Nanobody substitutions against ribosomal protein uL1

The target is large ribosomal subunit protein uL1 from the TACK group.

Target sequence: MSFPSNVFKKAVEEAKRRSKKRGFLQSIEFIAKIRDIDFKSPENRINRTIALPNPPKNRRNKICVIASGDLALKAKKIGVDLVIGKEELEELAANRKKAKKISKEYDFFLAQTDLMPLIGRILGRYLGPKGKMPIPITLGSDISGIIERLRKSIRVRIRNQPQLMCRVGDEQQSDKEIVENIETIVEALGNKIKFPQNYEKMYIKLTMGPPIRINIGEKK

Starting nanobody, numbered sequentially along the chain: EVQLVESGGGLVQPGGSLRLSCAASGFTIDDFLMSWVRQAPGKGLEWVATINPEFGLTYYVDSVKGRFTISRDNAKKSLYLQMNSLRAEDTAVYYCARGRDDDFRFWTQGYFDHRGQGTLVTVSS

Computed backbone of the complex, before any changes:
């Protein structure tokens, strides 16, 4: 019934201990193989944006807004990481390398509603397969609130492979903070992926470290 | 199996109101962009409204802005369309439609992967 926080905390401690010091702060990933769900069925697929209570600090989510006029100015004042106007968007049609680079570099996209058809034609092949199609917005949208949530968020996406992999912290965050993030993810997915029944194998790892198996329901 | 069943249509005078309901089964309604589309006699499908469950965002075709409100109730697995200040040009069969899980282009005909059989709304004196 209750989430086994201590088991997860021990795995986080072990993952940190087995990782060598690097010249950068490593991310911490939660990895799970999911059983007894057919993700080939569209009804079961997962593409969720989940705000974390303790977002990682070693890497900031990058947000791109595609807009013109007043909406572009508003996005710039809020301080998003990239604003693409209509003219620049049209230039990307002839620059596949840049379009592909932007689709990889930015984590979340917002777009002026009336630009969405053009974005679909120019960037859809790069954004669609990654689950990154822009969230349509208008001047009346709570753009600051959406951006604030996206800064704290991870994307959890499960399609054909029954595997969950998401960034849940960095190595300088407390083990408690990281476990709270994992619990939040498990709870957010709970309407489709039942904990622990659908979790076949679970791991914690740092970017450059070995994976540490999480064993719930087992003695040491 | 995915199923969408609309109800609540009927005959109403101009200026009146109706509330359409859509019962969804076979999937979790909050996992998809859900929409209402309509088809007036002899015309093609027209997108009416969409709700994005993740951010509380709603979108409407200009002709219904301020008159129609889309909403959902995940516990009841239902989507709703509150239609106020109805006009003769709102006469149509209204369909509940499910969008693909990775696409926000809800104004295109190819966007929806399922829709119901529809409910008729007639606005006439």
């Amino acid at each position: 019934m209750s989430f086994p926080s201590n088991v997860f905390k021990k795995a986080v401690e072990e993952a940190k201990r087995r990782s060598k010091k690097r010249g950068f702060l490593q991310s911490i990933e939660f990895i799970a193989k999911i059983r007894d769900i057919d993700f080939k069925s569209p009804e079961n697929r997962i593409n969720r944006t989940i705000a974390l209570p303790n977002p990682p600090k070693n890497r900031r989510n990058k947000i791109c807004v595609i807009a013109s006029g007043d909406l572009a100015l508003k996005a710039k004042k809020i301080g998003v990481d990239l604003v693409i106007g209509k003219e620049e968007l049209e230039e990307l049609a002839a620059n596949r390398k840049k379009a592909k680079k932007i689709s990889k570099e930015y984590d979340f996209f917002l777009a002026q509603t009336d630009l969405m058809p053009l974005i679909g034609r120019i960037l859809g092949r790069y954004l669609g397969p990654k689950g990154k199609m822009p969230i349509p917005i208008t001047l009346g949208s709570d753009i600051s609130g959406i951006i604030e949530r996206l800064r704290k968020s991870i994307r959890v996406r499960i399609r054909n492979q029954p595997q969950l992999m998401c960034r849940v912290g960095d190595e300088q965050q407390s083990d408690k903070e990281i476990v709270e993030n994992i619990e939040t993810i498990v709870e957010a997915l709970g309407n489709k992926i039942k904990f622990p029944q659908n979790y076949e194998k679970m791991y914690i790892k740092l970017t450059m470290g070995p994976p540490i198996r999480i064993n719930i329901g087992e003695k040491k | 199996e995915v199923q969408l069943v609309e109800s609540g249509g009927g005959l109403v005078q101009p200026g009146g109101s109706l509330r359409l309901s859509c019962a969804a089964s076979g999937f979790t309604i909050d996992d998809f962009l859900m929409s209402w589309v309509r088809q007036a006699p002899g015309k093609g499908l027209e997108w009416v409204a969409t709700i994005n469950p993740e951010f509380g965002l709603t979108y409407y075709v200009d002709s219904v802005k301020g008159r129609f409100t889309i909403s959902r109730d995940n516990a009841k697995k239902s989507l709703y369309l509150q239609m106020n200040s109805l006009r003769a040009e709102d006469t149509a069969v209204y369909y509940c439609a499910r969008g693909r899980d990775d696409d926000f282009r809800f104004w295109t005909q190819g966007y929806f992967d399922h829709r119901g059989q529809g409910t008729l709304v007639t606005v006439s004196s």

All structures and effects on binding here are a prediction model's estimates, presumably sensible but not measured.

Problem: What does F27E+R98N+D102E+R105Q do to the starting nanobody?

Solution: It makes a far poorer predicted binder. At the start, binder Arg98 and Asp102 form salt bridges with target Glu43 and Arg159, respectively. The variant cannot be placed reliably, but removing a positive partner of target Glu43 while adding an acid nearby at binder position 27 may hurt. The starting nanobody remains the working design.

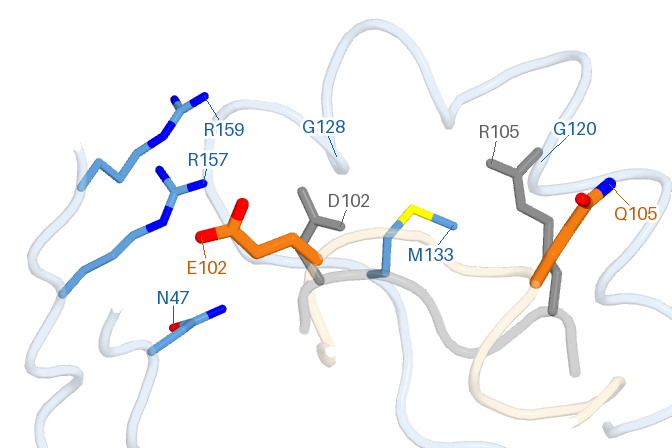
D102E and R105Q with target Met133, Arg157 and Arg159; old side chains are gray, new ones orange and target residues blue. Dashes in these pictures mark polar contacts in a single prediction; the text goes by what most predictions agree on, which may be fewer bonds.

Problem: How does F27Y+F55D+R98K+F104V fare?

Solution: The calculation strongly disfavors it and finds no dependable pose. Binder Phe55 normally lies against target Ile135, Ile146, Arg149 and Leu150, and binder Phe104 against target Pro134, Ile135 and Pro136. A charged aspartate and a small valine probably cover these largely nonpolar surfaces badly.

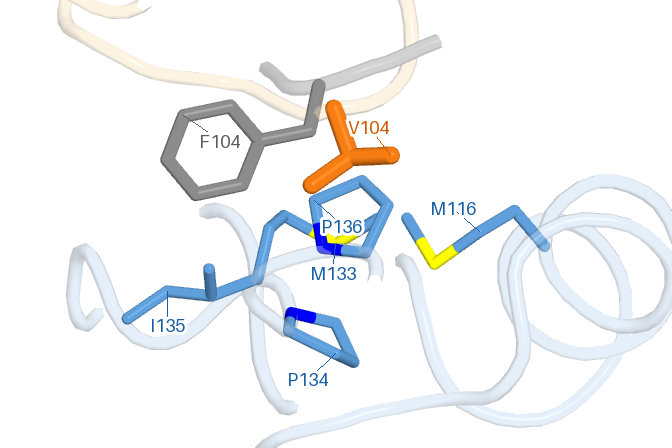
F104V laid onto the earlier pose, beside target Pro134, Ile135 and Pro136.

Problem: What follows from T28D+D101K+F104L+W107F?

Solution: This variant comes out far ahead in the prediction and becomes the working design. Where threonine only grazes target Asn191, binder Asp28 hydrogen-bonds to it and forms a salt bridge with target Arg48. Binder Lys101 gains a hydrogen bond to the backbone of target Asn47.

Binder Leu104 now rests on target Met133, while binder Phe107 keeps target Met116 and trades Pro117 for Pro136. The new polar links may outweigh a lost bond from binder Glu54 to the backbone of target Thr49, though no single substitution can be credited.

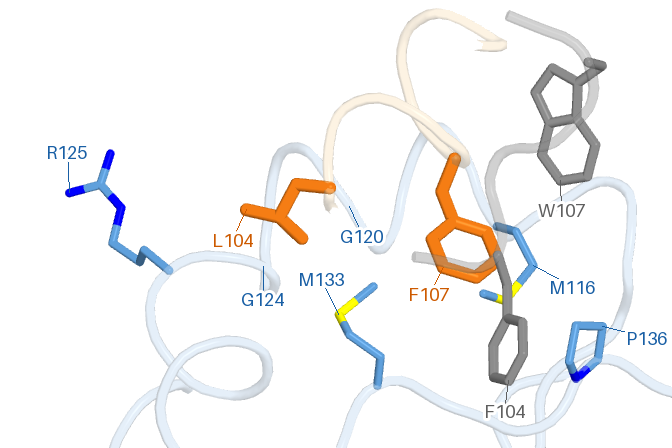
F104L and W107F near target Met116, Met133 and Pro136, with the old binder laid onto the new pose.

Problem: How does D31Y+F55Y+D102Q compare with this working design?

Solution: It falls far behind in the prediction. Binder Tyr31 still touches target Arg48 and Lys192 but cannot make aspartate's salt bridges to them, and binder Tyr55 loses target Leu150. The binder's Asp28 salt bridge and Lys101 hydrogen bond also go. A new bond from binder Gln102 to the backbone of target Met133 apparently cannot compensate.

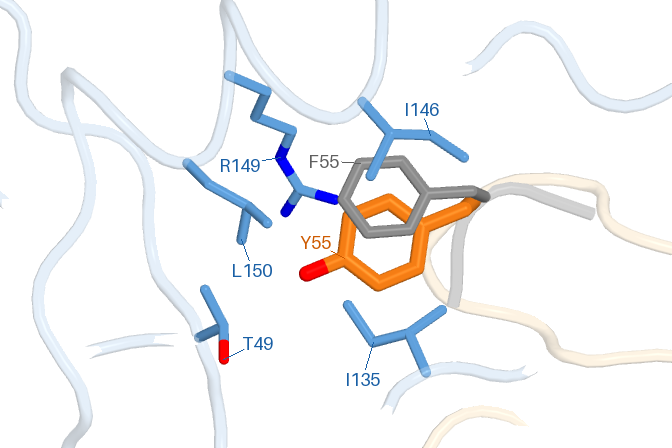
F55Y among target Ile135, Ile146, Arg149 and Leu150.

Problem: What about D31Y+F32I+R98H+L104N?

Solution: The result is a poorer predicted binder. Binder position 31 gives up its salt bridges to target Arg48 and Lys192, and position 98 its bridge to target Glu43. Binder Asn104 keeps the contact with target Met133. Lost charge pairing is a plausible cause, even though binder Glu54 picks up a bridge to target Arg48.

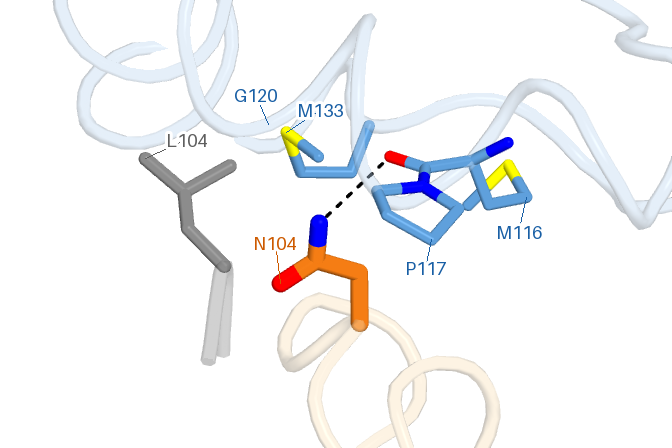
L104N near target Met116 and Met133, with the old binder laid onto the new pose.

Problem: Where does a trial of E54S+F55R+L57I+T108R lead?

Solution: It is heavily disfavored by the calculation, with no trustworthy pose. In the working design, binder Phe55 and Leu57 both lean on target Ile146. Arginine at binder position 55 would bring charge into that greasy patch, close to the like charge of target Arg149, which may explain the drop.

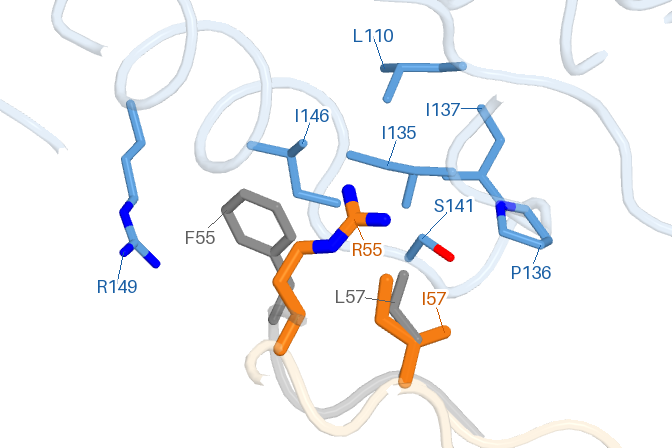
F55R and L57I laid onto the earlier pose, by target Ile135, Ile146 and Arg149.

Problem: Does L104W+F107W+T108I change the prediction?

Solution: It comes out about level, so the working design stays. Binder Trp104 keeps target Met133 and adds Gly120, while binder Trp107 loses target Pro136 and only brushes Met116. Binder Ile108 makes no lasting contact. Small gains and losses may cancel.

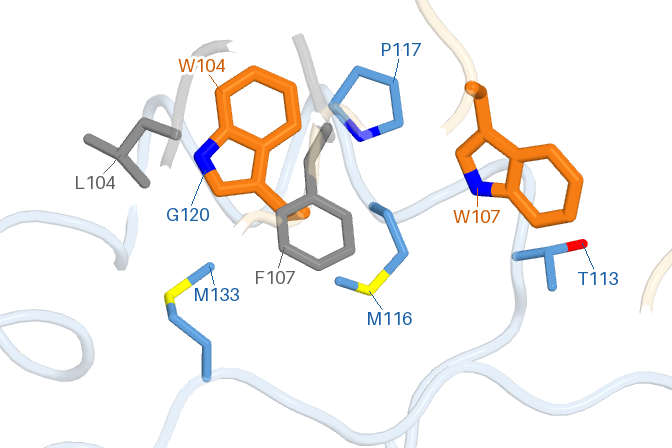
L104W and F107W near target Met116, Gly120 and Met133, with the old binder laid onto the new pose.

Problem: What is the effect of F32R+F55I+Y59L+T108W?

Solution: The variant is a much poorer predicted binder, and its placement is uncertain. Binder Tyr59 ordinarily sits against target Thr113 and Pro136 and hydrogen-bonds to the proline's backbone. Leucine has no hydroxyl for that bond, and losing the binder's Phe55 ring as well probably compounds the damage.

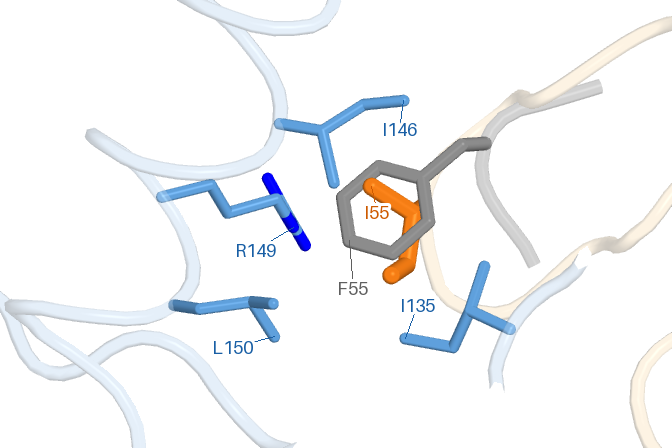
F55I with target Ile135, Ile146, Arg149 and Leu150.

Problem: How does the calculation treat D102E+L104I?

Solution: It shows no clear preference, and neither substitution is kept. Binder position 104 shifts from target Met133 to Met116 and Pro117, while binder Phe107 loses its hold on that same Met116. Binder position 102 stays marginal. Nonpolar contact seems simply to be redistributed.

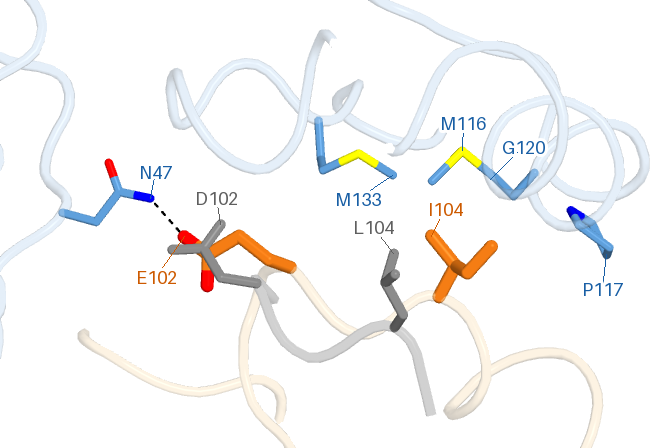
L104I and D102E near target Met116, Pro117 and Met133, with the old binder laid onto the new pose.

Problem: And Y59R+L104T?

Solution: This pair lands far behind in the prediction, without a reliable pose. It removes the binder's aromatic ring from target Pro136 and replaces the leucine on target Met133 with a smaller, more polar residue. Either change could weaken the nonpolar packing.

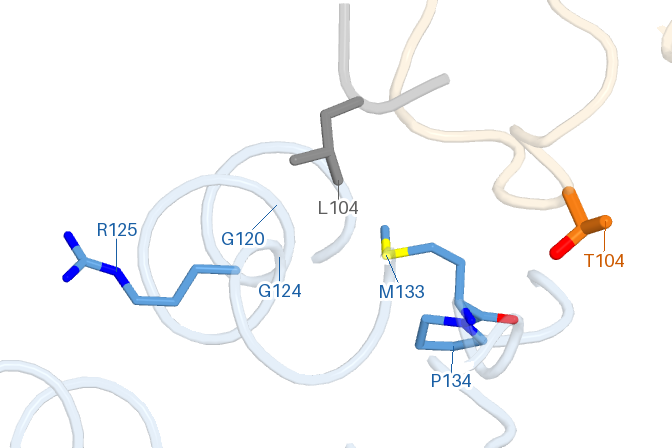
L104T laid onto the earlier pose, near target Gly124 and Met133.

Problem: What happens with D30E+G99A+F107W?

Solution: It gives a better predicted binder, and all three substitutions enter the working design. Binder Asp30 has no steady partner, but glutamate, one carbon longer, forms a salt bridge with target Arg48 and a hydrogen bond with Asn191. Binder Asp28 leaves those two for target Lys192.

Binder Trp107 covers target Met116 and Pro136 as phenylalanine does, and binder Ala99 stays off the target. The rearranged acids are a plausible source of the gain, though this trial does not isolate them.

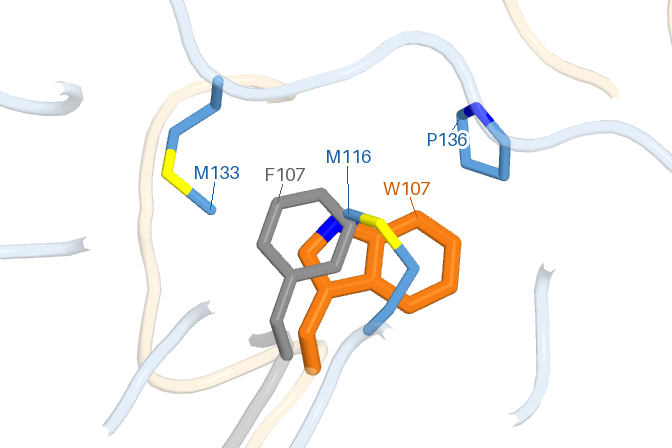
F107W beside target Met116, Met133 and Pro136.

Problem: How does F55V+K101D perform?

Solution: The calculation disfavors it sharply and cannot settle on a pose. Valine is probably too small to span the patch around target Ile146, and aspartate removes the lysine that bonds to the backbone of target Asn47. The starting nanobody docks with Asp101, which casts more suspicion on the valine.

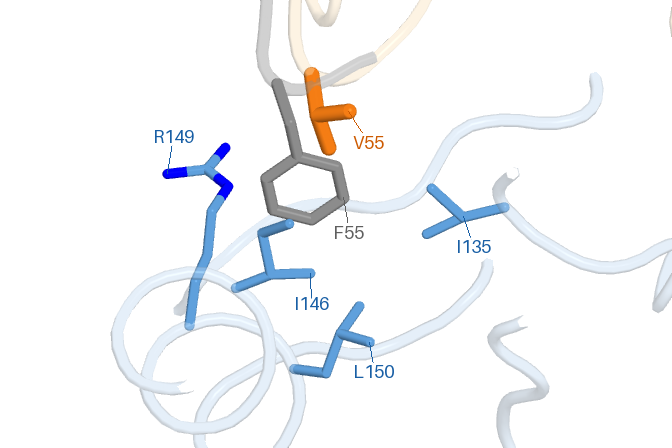
F55V facing target Ile135, Ile146, Arg149 and Leu150.

Problem: What comes of L33Y+N52Q?

Solution: It is favored by the calculation and becomes the working design. Binder Tyr33 reaches target Pro136, where leucine makes no steady contact. Binder Gln52 settles against target Ile135, whereas asparagine only skims Pro136. The longer side chains appear to fill space along this strand, although binder Glu54 loses a hydrogen bond to target Thr49.

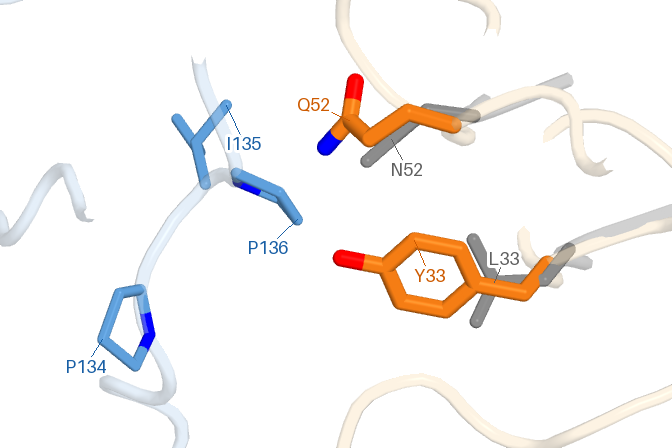
N52Q and L33Y alongside target Pro134, Ile135 and Pro136.

Problem: Where does G26N+F27R+Y33V+F55I stand?

Solution: It is a far poorer predicted binder. Binder Val33 no longer reaches target Pro136, and binder Ile55 keeps target Ile146 but loses Ile135, Arg149 and Leu150. Binder Arg27 gains a salt bridge with target Glu43, which seems too little to repay the missing aromatic packing.

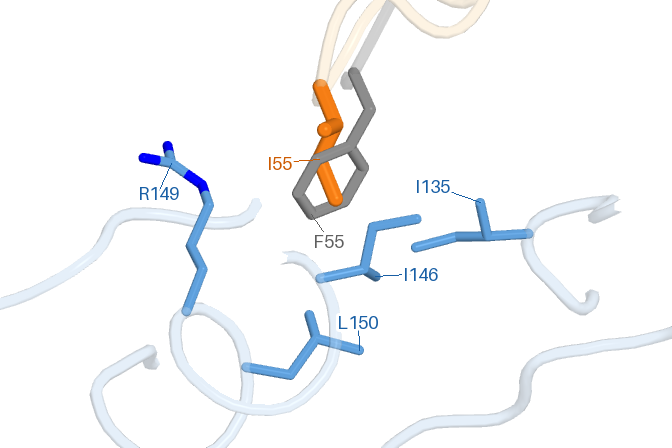
F55I amid target Ile135, Ile146, Arg149 and Leu150.

Problem: What does D31Y+Y59N do?

Solution: It trails by a wide margin in the prediction. Binder Tyr31 forfeits the salt bridges to target Arg48 and Lys192, and binder Asp28 and Glu30 lose theirs too, suggesting that these acids work as a group. Binder Asn59 also lacks tyrosine's packing and backbone bond at target Pro136.

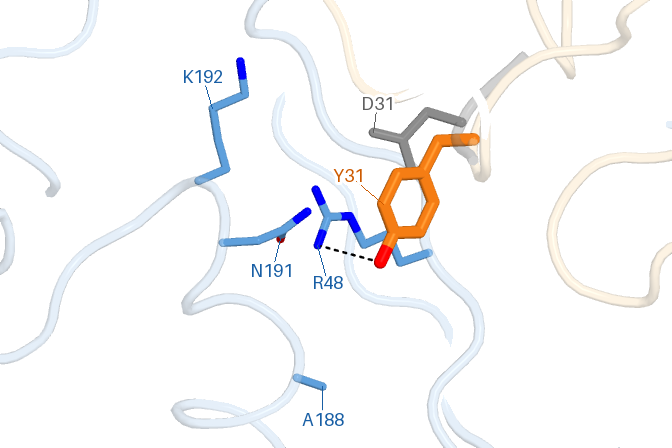
D31Y near target Arg48, Asn191 and Lys192.

The best design overall carries T28D+D30E+L33Y+N52Q+G99A+D101K+F104L, with position 107 back at tryptophan. It is a far better predicted binder than the start, and its interface is modelled with confidence.

Final sequence: EVQLVESGGGLVQPGGSLRLSCAASGFDIEDFYMSWVRQAPGKGLEWVATIQPEFGLTYYVDSVKGRFTISRDNAKKSLYLQMNSLRAEDTAVYYCARARKDDLRFWTQGYFDHRGQGTLVTVSS

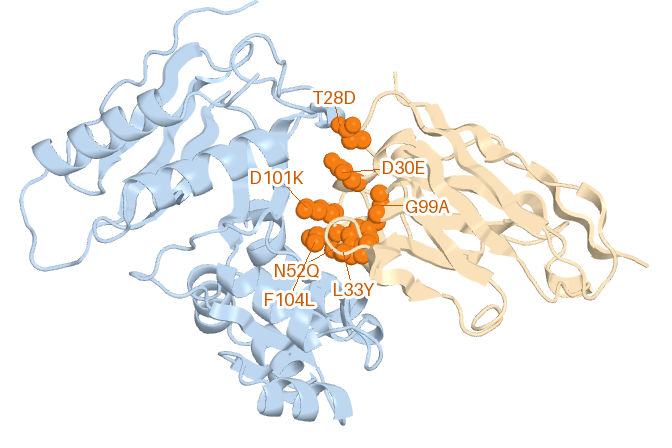
The final complex, with the target pale blue, the binder pale orange and side chains that differ from the start as orange spheres.

Against this target, the predictions favor aromatic cover of the nonpolar surface: binder Phe55 on target Ile135, Ile146, Arg149 and Leu150, and binder Tyr33 and Tyr59 on target Pro136, with Tyr59 also bonding to its backbone. Binder Gln52 adds packing on target Ile135. Near target Met116 and Met133 there is more freedom, as leucine, isoleucine and tryptophan all appear acceptable at binder position 104, and phenylalanine or tryptophan at 107.

They also favor binder acids at 28, 30 and 31 facing target Arg48 and Lys192, binder Arg98 paired with target Glu43, and binder Lys101 reaching the backbone of target Asn47. They disfavor designs that replace the binder's Phe55, Tyr59 or Arg98, put tyrosine at 31, or put a small or polar residue at 104. Every trial combines substitutions, so each of these preferences is an inference.